Client: The target is a DUF3297 family protein from Burkholderiales: MNGTTQLPPLPDRLSIDPRSPHHVAAVFEHDVGIRLNDKERQDVEEYCISEGWIKVPAGKTLDRKGHPLLIKLKGKVEAFYR

The starting antibody Fv, numbered sequentially along each chain, is: VH: EVQLVESGGGLVQPGGSLRLSCAASGFSSRRLRMHWVRQAPGKGLEWVAYINKYEGIISYADSVKGRFTISADTSKNTAYLQMNSLRAEDTAVYYCARGPPYSVSEYRRELERTFHYWGQGTLVTVSS VL: DIQMTQSPSSLSASVGDRVTITCRASQSIYDFLAWYQQKPGKAPKLLIYSADVLKSGVPSRFSGSRSGTDFTLTISSLQPEDFATYYCQQVLSLPLTFGQGTKVEIK

Predicted complex (target, then binder):
């Protein structure tokens, strides 16, 4: 029996896209923060800590589903709960 | 967990004023974002106003522009709706509502605009 | 402004029936549509977002779909607790707009 709820562990790879295999719904019930090279970003669509990258919108260009085209930025990635 | 609690509804005469509050808990106050949505008796839902305190964005429905002012106090994790020059057609249950607690880019604003959390509503009656 | 035309305005159905509610957007809104359930005296409750993504905790008998600017909420086997009014909402642009609602009555 689980009488106490703890924050789910932040995975190595996480996507905001609910259709991604890397989406973890329980994590997104909380305010997740992401840093790249010790600087927090507010526009992260996906990260991978072990591979050292984040994906962010490349600009105003959208795909056929209305979602932004993404670019990968490499660096030291840190995820945390705010 | 996130909870939203409205207060400040009541009976007021036409031309009068009321201030509604929406107290939020279970998320970071420095990213305070809130919508107000109203529902006239027996009618559908109507979006009223939005504030994003962090980005400094405020927006209103045309039906309330110039009469209503949305604001927020991050130290109290509370959004407000100041309603002036009230009219009979403003009679409604007023809900505060918001999307998920996490931040999204300006190109994914649809996520902030999908109301995962609602308060219980507070009734405003404008009648002489 | 984006208009959402919801139909029907009301329907009656029996427990176990398949129920379909539709919304049409006045312009392309991609998949940027949410569905809500509202019971009398209560706040709306999110059922589906992004047109077809089921909110956590919502029974699997609810589903959503899109064909162009036409969006459908389906209840595969209506239950007594599904008696409610249902609203669609476009979330592409401000002002946010809702359909007029569909009242579902159990026979």
């Amino acid at each position: 029996m689980n009488g106490t709820t703890q924050l789910p562990p932040l995975p190595d790879r996480l996507s905001i896209d609910p259709r991604s295999p890397h989406h973890v719904a329980a994590v997104f019930e909380h305010d997740v923060g992401i840093r790249l090279n010790d600087k927090e970003r507010q526009d992260v669509e996906e990260y991978c800590i072990s591979e050292g990258w984040i994906k962010v919108p490349a600009g105003k260009t959208l795909d056929r589903k209305g979602h932004p085209l993404l670019i990968k930025l490499k660096g030291k990635v840190e995820a945390f709960y705010r | 967990e996130v909870q939203l609690v409205e207060s400040g509804g009541g009976l007021v005469q036409p031309g009068g004023s009321l201030r509604l509050s929406c107290a939020a808990s279970g998320f970071s106050s420095r990213r305070l974002r809130m919508h107000w949505v109203r529902q006239a008796p027996g009618k559908g839902l109507e979006w009223v106003a939005y504030i994003n305190k962090y980005e400094g964005i405020i927006s209103y429905a045309d039906s309330v522009k110039g009469r209503f002012t949305i604001s927020a106090d991050t130290s109290k994790n509370t959004a407000y709706l100041q309603m002036n020059s009230l009219r009979a057609e403003d009679t409604a249950v007023y809900y505060c509502a918001r999307g998920p607690p996490y931040s999204v880019s300006e190109y994914r604003r649809e996520l902030e605009r999908t109301f995962h959390y609602w308060g219980q509503g507070t009734l405003v009656t404008v009648s002489s | 402004d984006i208009q959402m035309t919801q139909s029907p305005s009301s329907l009656s159905a029996s427990v176990g029936d398949r129920v379909t509610i539709t919304c049409r957007a006045s312009q392309s809104i991609y998949d940027f549509l949410a569905w809500y359930q509202q019971k009398p005296g209560k706040a709306p409750k999110l059922l589906i977002y992004s047109a077809d993504v089921l909110k956590s905790g919502v029974p699997s008998r609810f589903s959503g779909s899109r064909s162009g600017t036409d969006f459908t909420l389906t209840i595969s086997s209506l239950q007594p607790e599904d008696f409610a009014t249902y609203y669609c909402q476009q979330v592409l642009s401000l002002p946010l707009t809702f359909g007029q609602g569909t009242k579902v009555e159990i026979k």

Consultant: Every structure and binding effect here is computed by a model, and none is measured.

Client: The first trial is H:S105T, in the binder's CDR-H3. What does it do?

Consultant: The serine rests against target D43. Replacing it is predicted to be deleterious. Threonine loses that contact and only grazes target I16, perhaps because its extra methyl fits poorly.

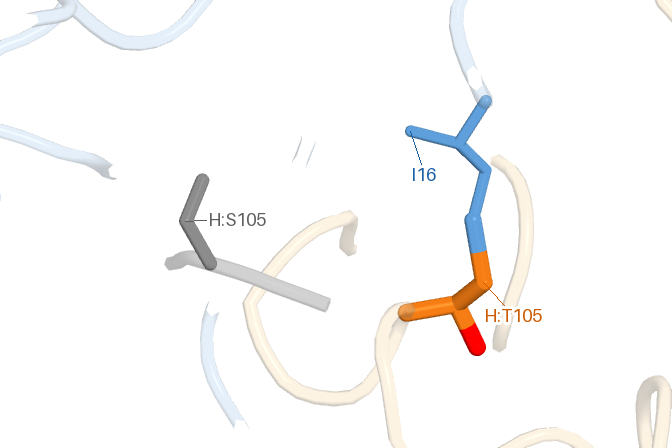
H:S105T near target I16, with the old side chain gray, the new one orange and target residues blue. Throughout, dashed lines are the polar contacts of just the one model drawn; some don't hold up in repeat predictions, and the text doesn't count them.

Client: What about H:V104S, next door?

Consultant: The valine just brushes target I16 and Q42. With serine the modelled interface improves, giving a new running best. H:S104 hydrogen-bonds to the V32 backbone, lies against I34 and pairs backbones with V44, while H:S103 gains bonds to target D31. A small hydroxyl probably lets the loop settle against these target strands.

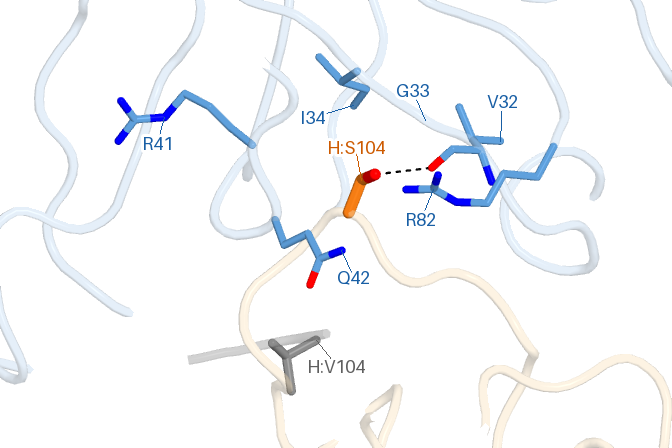
H:V104S with target V32, I34 and Q42.

Client: Suppose we combine H:Y102D, H:R109W and L:D31E?

Consultant: H:Y102 sits against target F28 and V32, H:R109 skims L62, and L:D31 in CDR-L1 forms a salt bridge with R19. The set is predicted to be strongly harmful, and no reliable complex emerges. Putting a charge against hydrophobic residues may be costly, but no replacement is isolated.

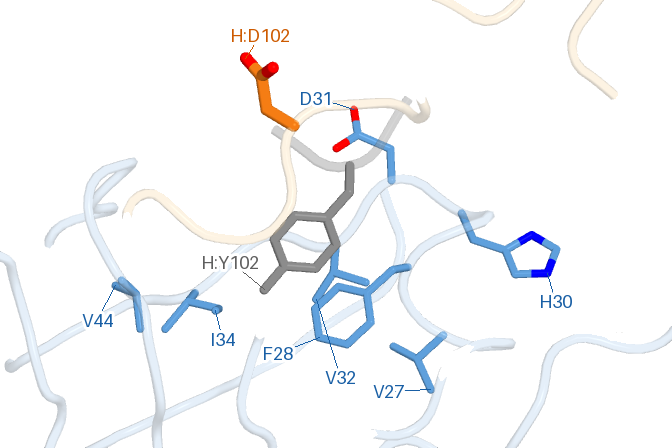
H:Y102D with target F28, V32 and I34.

Client: How do H:S103Q, H:R108G and L:Y30M fare together?

Consultant: H:S103 hydrogen-bonds to target D31, H:R108 touches I16, and L:Y30 in CDR-L1 lies along R64 and K65. Predicted affinity is far lower. The model cannot place this variant with confidence, so contacts offer no explanation.

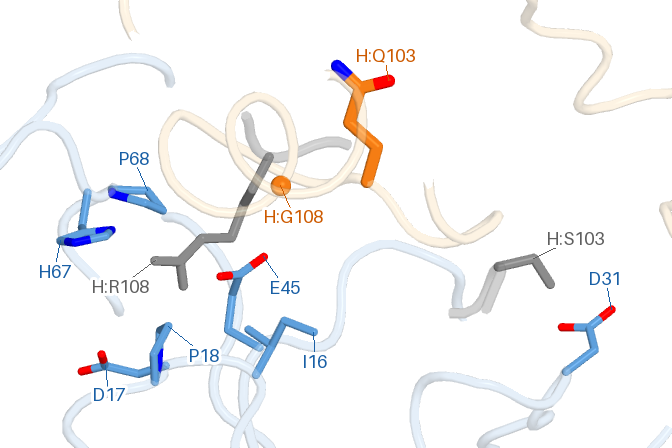
H:S103Q and H:R108G with target I16, D31 and E45.

Client: And H:Y102N alone?

Consultant: That removes the ring lying against target F28 and V32, and the modelled interface deteriorates sharply. Asparagine makes only glancing contacts, and H:S104 loses its bond to V32. The ring probably both covers hydrophobic surface and steadies the loop.

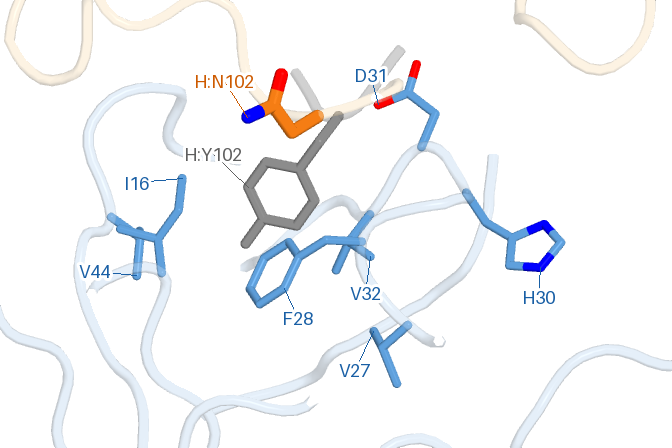
H:Y102N with target I16, F28 and V32.

Client: Next is H:P101R with H:S104W and L:Y30Q.

Consultant: H:P101 in CDR-H3 rests on target E29 and H30, H:S104 engages V32, I34 and V44, and L:Y30 meets R64 and K65. The combination is predicted to be very deleterious. Arginine pairs backbones with F28, glutamine keeps only K65, and tryptophan reaches a hydrophobic patch including L14, I16 and F28. However, H:Y102 loses V32, so the bulk may disturb the existing fit.

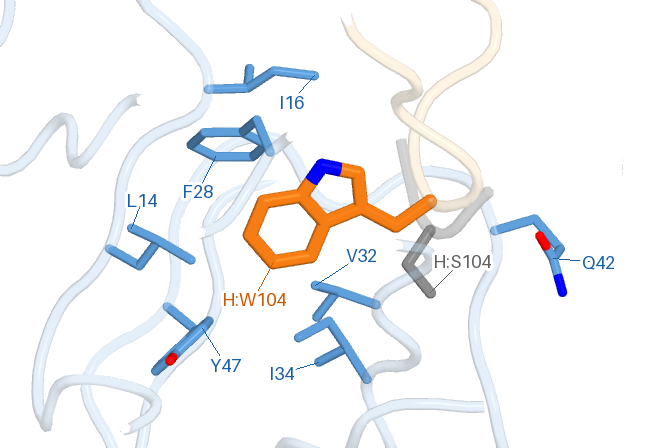
H:S104W with target L14, I16, F28 and Y47.

Client: What happens with H:Y102V?

Consultant: Tyrosine's contacts with target F28 and V32 are again at stake. Predicted affinity is much lower. Valine touches I16 and F28, but the bonds from H:S103 to D31 and H:S104 to V32 disappear. Taken with asparagine, this suggests that size and shape matter as well as hydrophobicity.

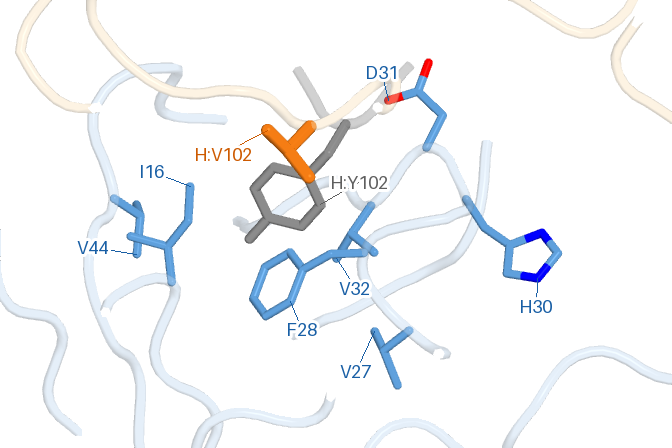
H:Y102V with target I16, F28 and V32.

Client: How about H:S104I, H:E106L and L:K55Y?

Consultant: H:S104 bonds to the backbones of target V32 and V44, H:E106 leans on D43, and L:K55 in CDR-L2 forms a salt bridge with E29. The modelled interface deteriorates greatly. Isoleucine finds hydrophobic neighbours but loses the V32 bond, leucine moves to Q42, and tyrosine holds no lasting contact. The lost polar interactions may outweigh the new packing.

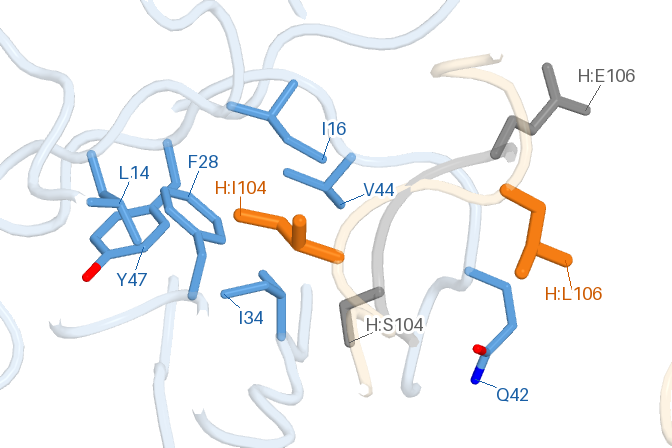
H:S104I and H:E106L with target F28, I34, Q42 and V44.

Client: What of H:P101I, H:L111F and L:Y49A?

Consultant: H:P101 contacts target E29 and H30, H:L111 in CDR-H3 touches I16, and framework L:Y49 meets H23 and A25. Together they are predicted to be harmful. Phenylalanine adds P18, but isoleucine makes only faint contact and alanine loses its hold. The binder shifts and both 102 and 104 in the heavy chain lose V32, a possible cause.

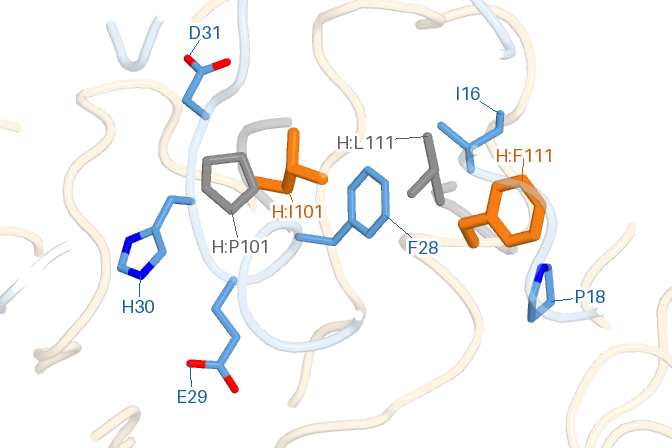
H:P101I and H:L111F with target I16, P18, E29 and H30.

Client: Then H:S103Y, H:E110L and L:F32N?

Consultant: H:S103 bonds to target D31, H:E110 in CDR-H3 grazes P18 and H67, and L:F32 in CDR-L1 lies against K65. Predicted affinity is far lower, with no dependable binding arrangement. Both sets that enlarge H:S103 behave this way, hinting at limited room, though their other replacements could be responsible.

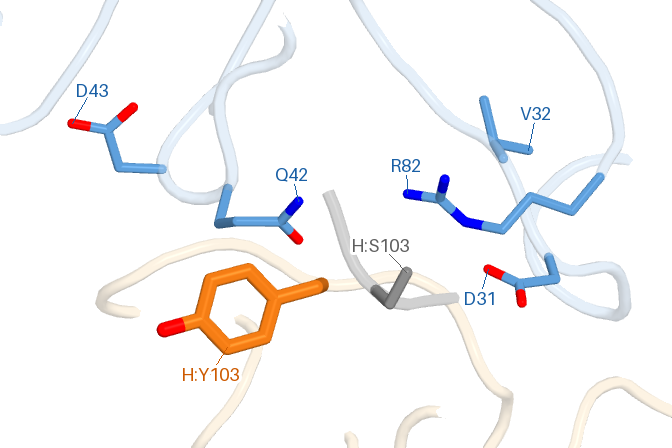
H:S103Y with target D31, V32 and Q42.

Client: What does H:R108K do?

Consultant: This CDR-H3 arginine lies against target I16. Although the charge is kept, the replacement is predicted to be deleterious. Lysine leaves I16 and merely brushes Q42, so arginine's longer, flat-ended side chain may fit better.

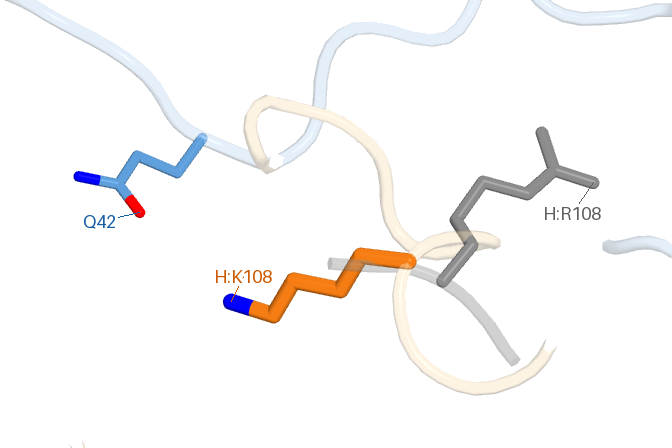
H:R108K with target Q42.

Client: And its neighbour, H:Y107R?

Consultant: In the running best, that tyrosine has no persistent target contact. The replacement is predicted to be helpful and is carried forward. Arginine lies against target I16 and H67, while H:S105 pairs backbones with Q42 and H:S28 bonds to H30. These gains seem to outweigh some lost bonds and the nearby positive charge of R19.

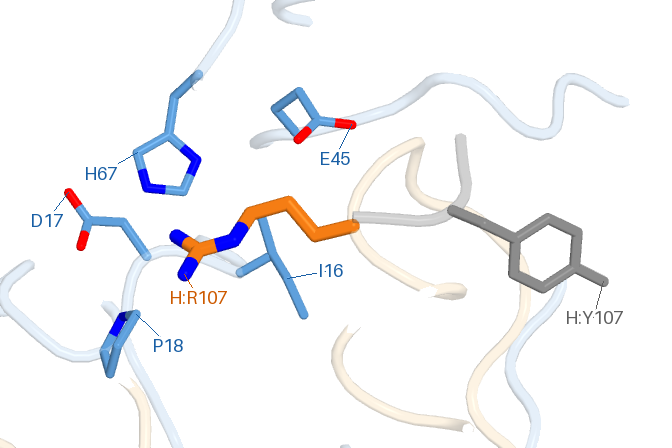
H:Y107R with target I16, P18 and H67.

Client: From there, what about H:E106F?

Consultant: The glutamate touches target D43 and P57, and its backbone bonds to E45. The modelled interface deteriorates badly. Phenylalanine keeps that bond and meets H67 and P68, but H:S104 loses I34 and H:R108 loses a bond to Q42. In this setting the ring may unsettle the loop.

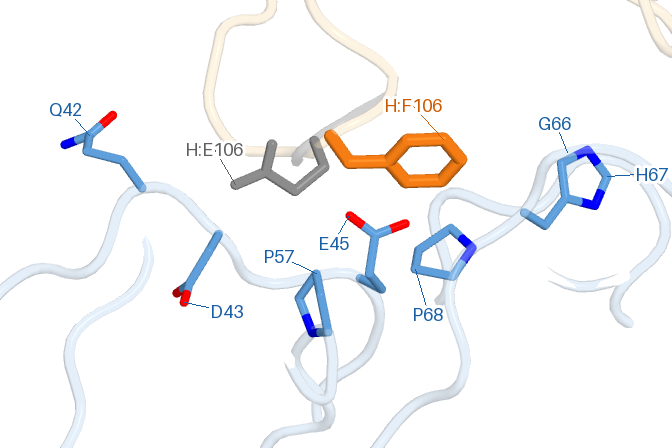
H:E106F with target E45, H67 and P68.

Client: How does H:P101N do alone?

Consultant: Proline sits against target E29 and H30. Replacing it is predicted to be highly deleterious. Asparagine adds bonds to the F28 and E29 backbones, yet H:Y102 loses V32 and H:S103 releases D31. Proline's rigidity probably positions the residues that follow.

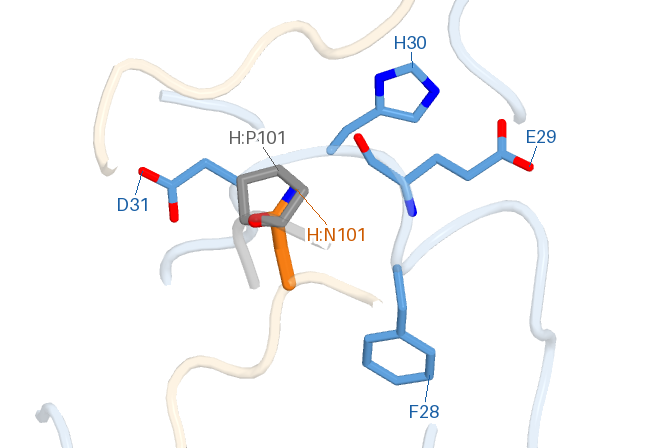
H:P101N with target F28, E29 and H30.

Client: What if H:P101N and H:E106F come together with L:D31E?

Consultant: H:P101 meets target E29 and H30, H:E106 meets D43, E45 and P57, and L:D31 now bonds to H67. Predicted affinity is lower, though less severely than with either heavy-chain replacement alone. The binder shifts: phenylalanine enters the hydrophobic patch around F28, asparagine bonds to E29, and L:E31 adds a salt bridge with R19. This different arrangement may partly compensate.

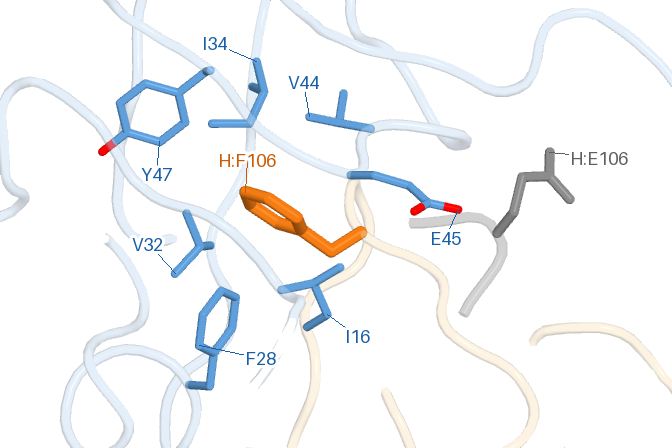
H:E106F with target I16, F28, V32 and I34.

Client: And H:P100L, H:E106F and L:V53I?

Consultant: H:P100 in CDR-H3 skims target F28 and E29, H:E106 has the same contacts as before, and L:V53 in CDR-L2 touches P18. The set is predicted to be beneficial and becomes the running best. Leucine settles against E29, isoleucine keeps P18, and phenylalanine lies against P57, L62 and P68. H:Y102 also gains L14. Since H:E106F alone is predicted to be harmful, the gain apparently needs one or both partners.

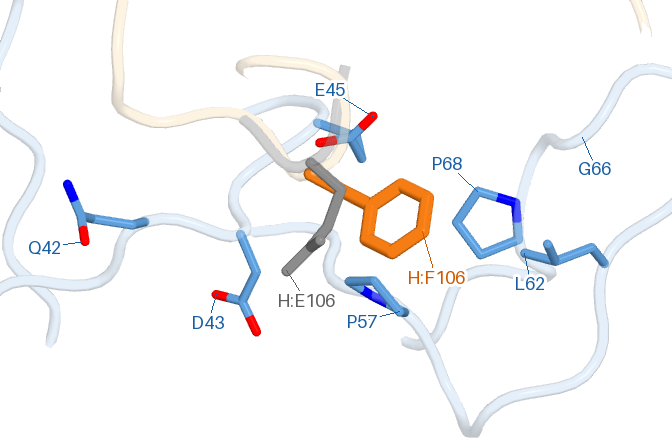
H:E106F with target P57, L62 and P68.

Client: What follows from H:S104G?

Consultant: Serine now bonds to the backbones of target V32, D43 and V44 and touches I34. With glycine, predicted affinity is much lower. Of those contacts only the V44 pairing survives, suggesting that smallness is insufficient without the hydroxyl, and that extra flexibility may cost too.

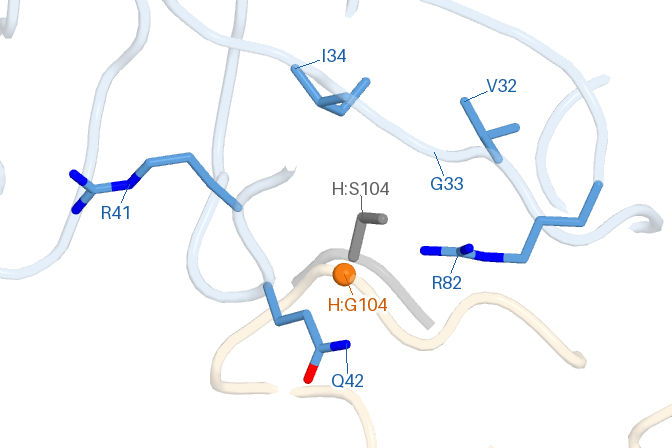
H:S104G with target V32, G33 and I34.

Client: How about H:L100W, H:S104H and L:D52Y?

Consultant: H:L100 rests on target E29, H:S104 holds the strands as before, and L:D52 in CDR-L2 forms a salt bridge with R19. The modelled interface deteriorates steeply. Tryptophan spreads onto H23, A25 and F28, and histidine makes several hydrogen bonds, but the backbone pairing with D43 and V44 goes. Tyrosine touches R19 without the salt bridge. Either loss could contribute.

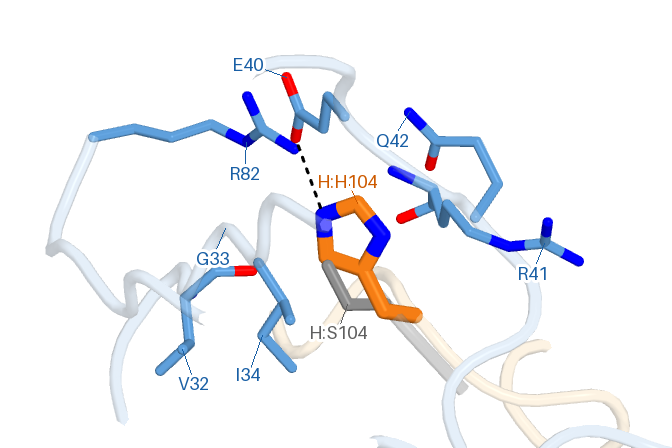
H:S104H with target V32, E40, Q42 and R82.

Client: Which design is best overall?

Consultant: The one carrying H:P100L, H:V104S, H:E106F, H:Y107R and L:V53I. Its predicted affinity is far higher than at the start, and its interface is modelled confidently: VH: EVQLVESGGGLVQPGGSLRLSCAASGFSSRRLRMHWVRQAPGKGLEWVAYINKYEGIISYADSVKGRFTISADTSKNTAYLQMNSLRAEDTAVYYCARGLPYSSSFRRRELERTFHYWGQGTLVTVSS VL: DIQMTQSPSSLSASVGDRVTITCRASQSIYDFLAWYQQKPGKAPKLLIYSADILKSGVPSRFSGSRSGTDFTLTISSLQPEDFATYYCQQVLSLPLTFGQGTKVEIK

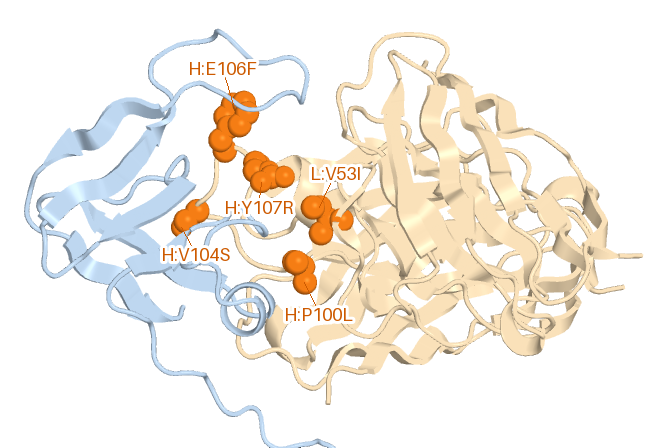
The final complex, with the target pale blue, the binder pale orange and side chains that differ from the start as orange spheres.

Client: So what does this target want from a binder?

Consultant: The predictions favor a CDR-H3 fitted closely against the target's strands. They favor rigid proline at H:101, and a large aromatic at H:102 covering target L14, I16, F28 and V32. Serine suits H:104, where it bonds to V32 and pairs backbones with D43 and V44. It also suits H:105, and probably H:103 beside target D31. Arginine is preferred at H:107, against I16 and H67, and at H:108. Phenylalanine at H:106 can cover P57, L62 and P68, but is favored only alongside H:L100 and L:I53.

In the light chain, L:Y30 and L:F32 cover the target loop around G66, and L:D52 pairs with R19, although none is tested alone.

The predictions argue against shrinking H:Y102, replacing H:P101, or putting glycine and probably anything bulky at H:104. Added contacts tend not to pay when they cost the loop its hydrogen bonds to the target's strands.